# Side-chain swaps in a minibinder against a stage 0 sporulation protein A homolog

The target is the stage 0 sporulation protein A homolog from Lachnospiraceae bacterium.

Target sequence: MKRILIIDDSPFIYKEVAATLEGLDYEVIGHAKSGEEGIAMVQELQPDIITLDIVMPGIDGIETAQKLIEIAPNTKIVMLSSLCDHDTVSEVESLGLKYLVSKPIEKEVLIETLEKVCKE

Starting binder sequence: GKGEIRRFIRQLEELGKRYTRPPQKRAFKELIQLLRMLIATDSPYYKQGYREDILRHIGRMKERFGEDPDLIRVLDELRRVMLQ

All structures and binding outcomes described here are computed predictions, not measurements.

1. The first candidate carries R26S, in binder helix 2. The original arginine forms salt bridges with target D60 and E91 and rests against L83. The swap leaves a much weaker predicted binder, so the starting design remains the current lead. No reliable binding arrangement emerges, probably because a short, neutral serine can neither reach nor pair with those acids.

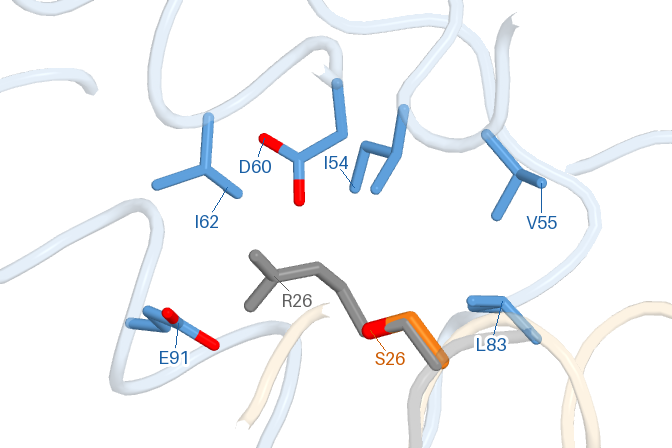
R26S overlaid on the earlier design's pose, with the old side chain gray, the new one orange and target residues, including D60, L83 and E91, blue. Throughout, dashed lines are the polar contacts of just the one model drawn; the text counts only contacts that most of the models share.

2. Y50D, in helix 3, replaces a tyrosine that lies against target F12. Placed in the current lead, it shifts predicted binding very unfavorably. The binder can no longer be positioned with confidence, suggesting that a small, charged aspartate cannot stand in for a ring against phenylalanine.

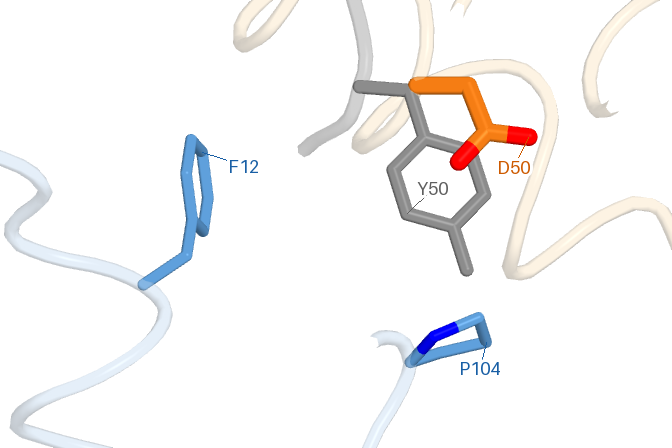
Y50D with target F12 and P104.

3. Y45V changes another helix 3 tyrosine, which touches target F12 and hydrogen bonds to E16. The variant's predicted affinity decreases. Its contacts are uncertain, but valine lacks both the ring and the hydroxyl, so hydrophobic character alone seems insufficient here.

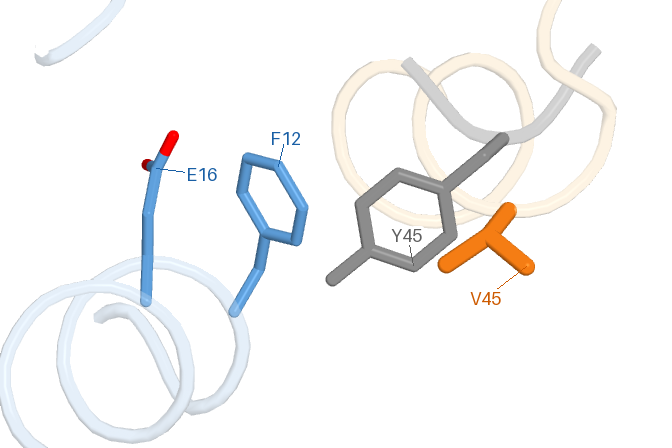
Y45V with target F12 and E16.

4. A27I enlarges a helix 2 alanine that has no consistent contact with the target. The computed result is a gain in binding, and this candidate becomes the current lead. The isoleucine only grazes target V55, while binder Y45 picks up a contact with target K15. Extra nonpolar surface near the valine may help, though such light contact does not fully explain the gain.

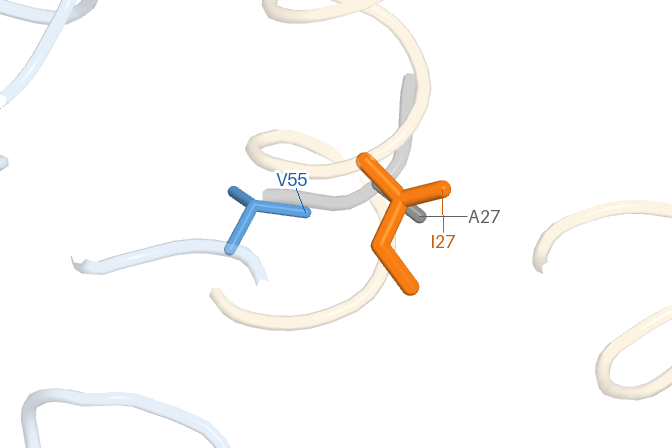
A27I with target V55.

5. Y50E puts glutamate in place of the tyrosine resting on target F12. It leaves the design a far weaker binder in the prediction. No dependable complex forms: glutamate reaches farther than aspartate, but apparently still cannot supply the broad face that suits phenylalanine.

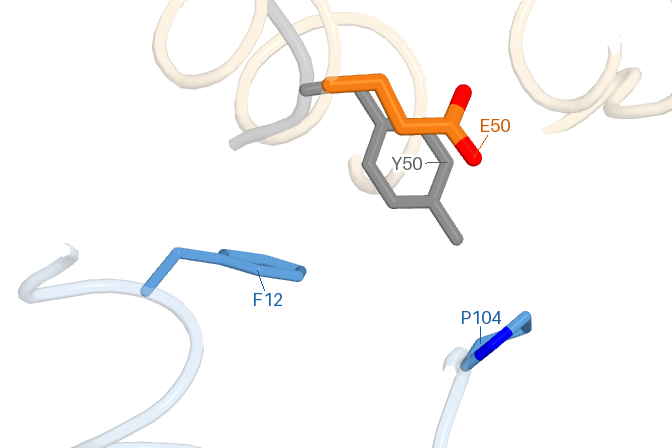
Y50E with target F12 and P104.

6. Y45K replaces the tyrosine that now meets target F12 and K15 and hydrogen bonds to E16. In the current lead, this swap shifts modelled binding unfavorably. Lysine makes a salt bridge with target E16 but gives up the packing. Together with the valine result, this suggests that the ring matters and that a charge pair does not repay its loss.

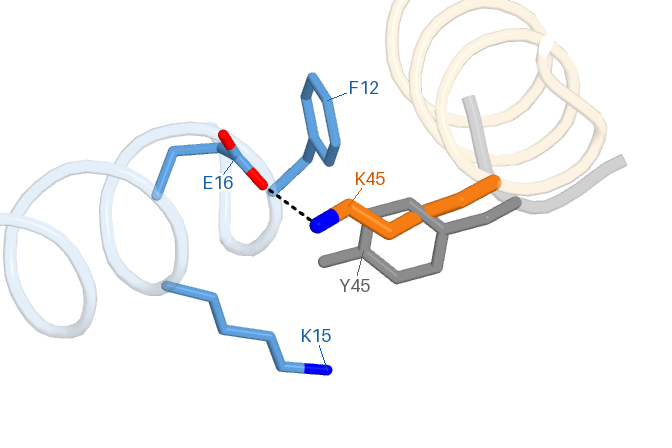
Y45K with target F12, K15 and E16.

7. D53E lengthens a helix 3 acid that hydrogen bonds to target S10. Predicted affinity falls. Glutamate keeps that bond and reaches target F12, and binder R56 gains a salt bridge with target D9. However, binder Y45 loses target K15, and binder R60 loses target P57. The longer side chain may nudge the helix out of its better fit.

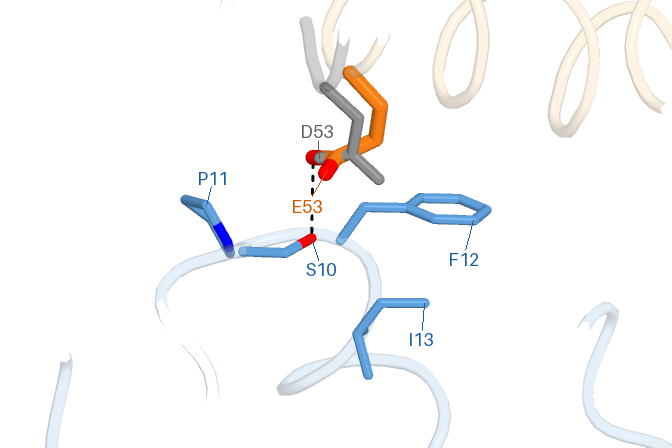
D53E with target S10, P11, F12 and I13.

8. E30N alters a helix 2 glutamate that sits against target V55 and hydrogen bonds to S82. Computed binding is roughly level with the current lead, and the swap is not kept. Asparagine preserves these interactions, although binder Y45 slips away from target K15. The negative charge therefore appears dispensable when an amide can provide the hydrogen bond.

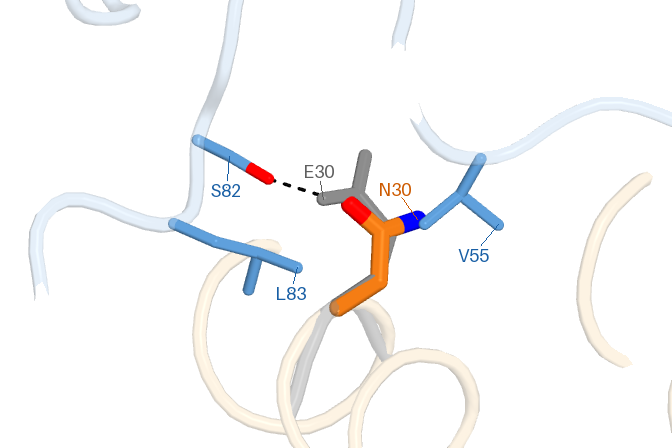
E30N with target V55, S82 and L83.

9. G49W introduces tryptophan into helix 3, where glycine only brushes target F12. The swap leaves a weaker predicted binder. Tryptophan lies against target F12, K103 and P104 and hydrogen bonds to E16, while binder R26 and E30 add contacts with target I62 and L83, respectively. Yet binder Y46 moves from target F12 to P104, and binder M37 loses target P104. The bulky ring probably costs more by displacing its neighbors than it contributes.

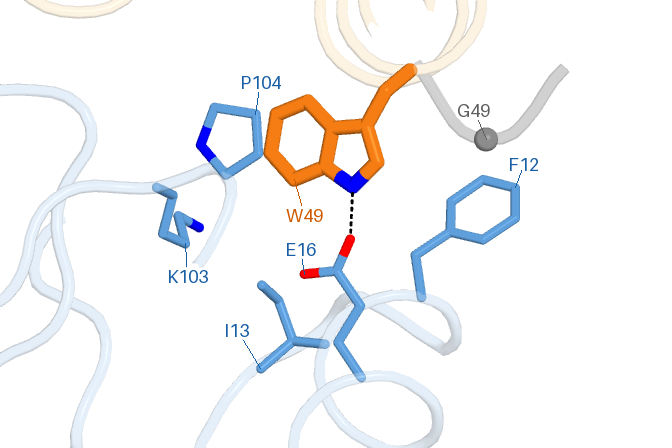
G49W with target F12, E16, K103 and P104.

10. Y50A trims the tyrosine against target F12 to a methyl group. Introduced into the current lead, it shifts predicted binding sharply downward. The binder's placement is again uncertain. Because alanine is neutral, the likeliest cause common to the swaps at this position is loss of aromatic packing, rather than added charge.

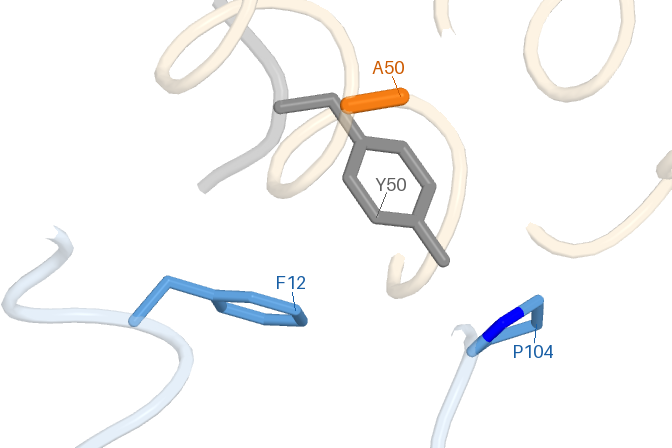
Y50A with target F12 and P104.

11. P23K replaces a helix 2 proline that lightly touches target D60. The variant's predicted affinity increases, making it the current lead, with A27I retained. Lysine forms a salt bridge with target E63, although binder Y45 loses target K15. A long, positive side chain plausibly suits this acidic stretch of the target.

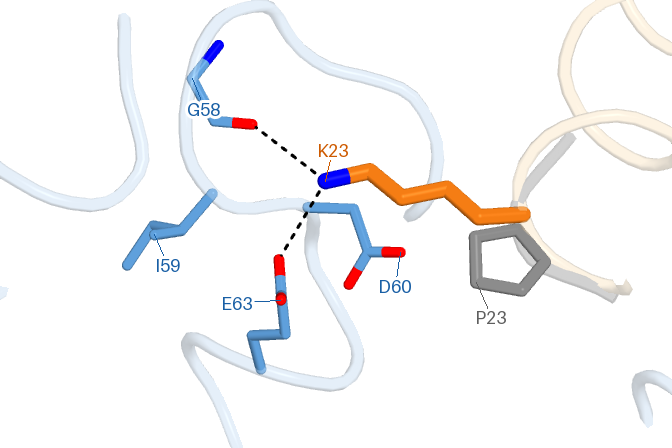
P23K with target G58, I59, D60 and E63.

12. R60N shortens a helix 3 arginine that forms a salt bridge with target D9 and leans on P57. The modelled result is a gain over the current lead, and the swap is carried forward. Asparagine hydrogen bonds to target D9 and still touches P57. Meanwhile, binder R56 leaves target P11, forms a salt bridge with D9, and both contacts and hydrogen bonds to S10. The smaller residue may give this neighboring arginine room to engage the target loop.

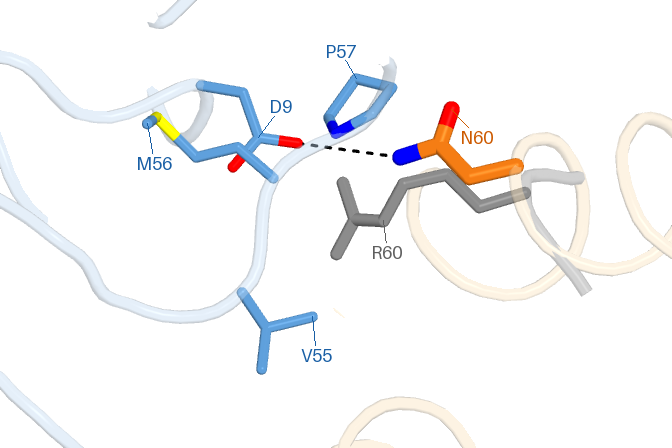
R60N with target D9, V55, M56 and P57.

13. R26E reverses the charge of the arginine that pairs with target D60 and E91 and touches L83. It leaves a binder predicted to be much weaker. No trustworthy bound structure results. Repulsion from the target acids may contribute, but neutral serine also fares badly, so losing arginine's interactions is probably enough.

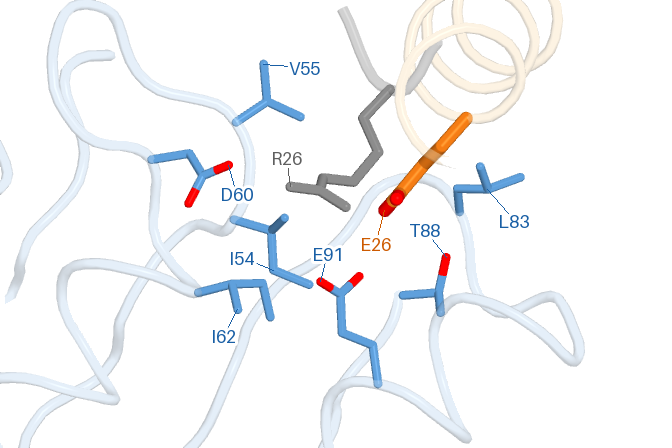
R26E with target D60, L83 and E91.

14. R56E changes the helix 3 arginine nestled against target D9 and S10, where it forms a salt bridge with D9 and hydrogen bonds to S10 and the D9 backbone. Predicted affinity drops steeply. Glutamate touches target P11 but brings negative charge close to D9, and binder Y46 loses its hydrogen bond to target E16. Dismantling the arginine's network is the likely cause, perhaps aggravated by repulsion.

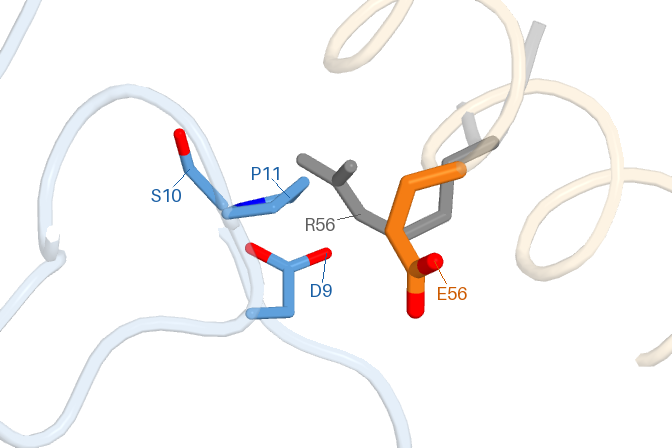
R56E with target D9, S10 and P11.

15. K23M replaces the lysine that, in the current lead, pairs with target E63, rests on D60 and hydrogen bonds to the G58 backbone. The swap shifts computed binding unfavorably. Methionine lies against target I54 and D60 without those polar bonds. Binder R26 also loses target L83, and binder R56 trades its hydrogen bond to target S10 for contact with P11. Since methionine is similar in length, lysine's advantage seems to come from its charged tip.

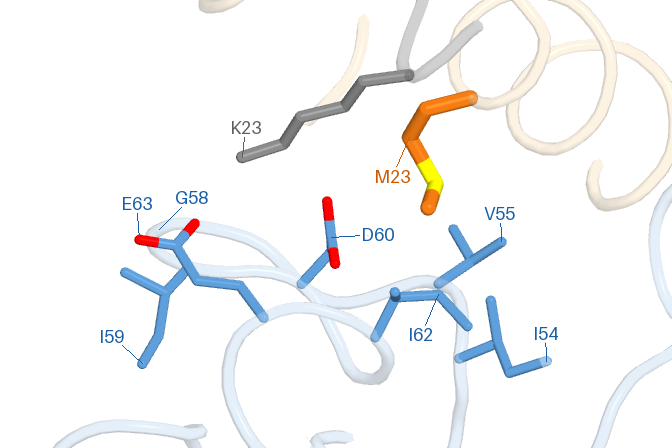
K23M with target I54, G58, D60 and E63.

16. R56Q substitutes a neutral amide for the arginine bonded to target D9 and S10. The predicted result is a large loss relative to the current lead. Glutamine makes only glancing contact with target D9. With no like charge to blame, arginine's reach, positive charge and hydrogen bond donors appear to be what matters.

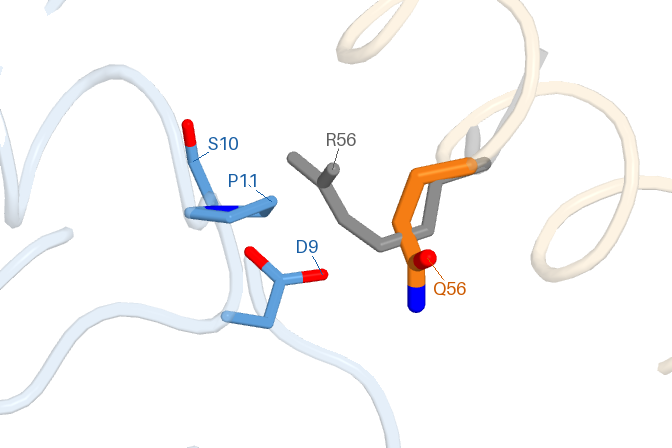
R56Q with target D9, S10 and P11.

17. K29Y replaces a helix 2 lysine that touches target L83 and forms a salt bridge with D85. It leaves an about equally good predicted binder and is not adopted. Tyrosine settles against target S82 and L83. Binder P22 and K25 engage target D87, and binder K23 takes over the salt bridge to target D60 from binder R26 while releasing target G58. Binder Y45 also stops packing against target E16. These gains and losses seem to cancel.

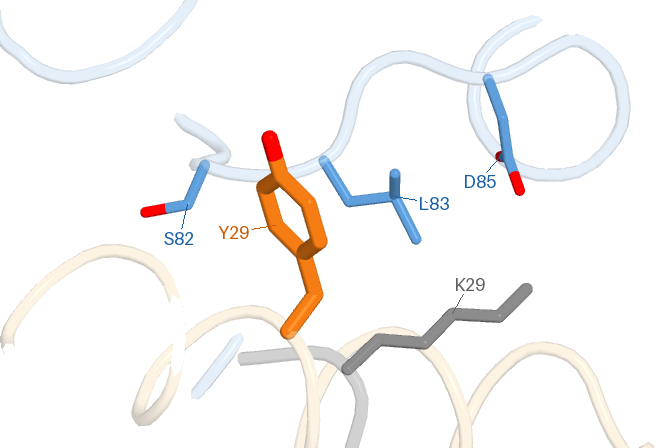
K29Y with target S82, L83 and D85.

The best design overall is P23K+A27I+R60N. It is predicted to bind far better than the starting design, with a confidently modelled interface.

Final binder sequence: GKGEIRRFIRQLEELGKRYTRPKQKRIFKELIQLLRMLIATDSPYYKQGYREDILRHIGNMKERFGEDPDLIRVLDELRRVMLQ

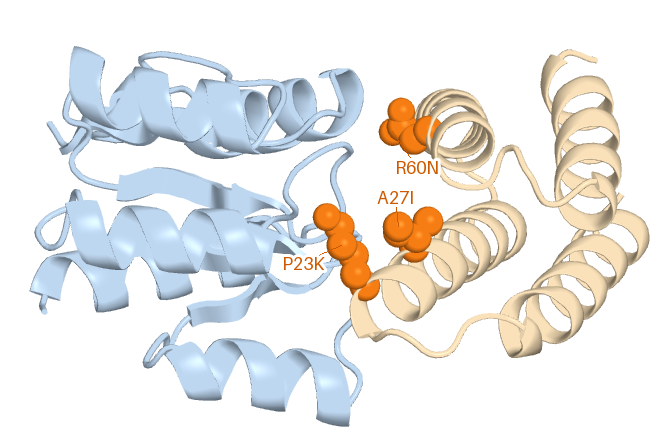
The whole final complex, with the target pale blue, the binder pale orange and the side chains of P23K+A27I+R60N as orange spheres.

For this target, the predictions favor positive side chains facing its acids and aromatic rings around its F12. On binder helix 2, they favor arginine at 26 for target D60 and E91, lysine at 23 for target E63, and isoleucine over alanine at 27, near target V55. On helix 3, tyrosines at 45 and especially 50 cover target F12, alongside binder Y46, which is not itself tested. The target's D9 and S10 loop is best served by binder R56, with asparagine at 60 and aspartate at 53.

Binder positions 29 and 30 are more forgiving, accepting tyrosine and asparagine, respectively. The predictions argue most strongly against replacing binder R26, Y50 or R56. They also disfavor removing the ring at 45 or the charge at 23, lengthening the acid at 53, and crowding position 49 with tryptophan, even where the swap creates new contacts.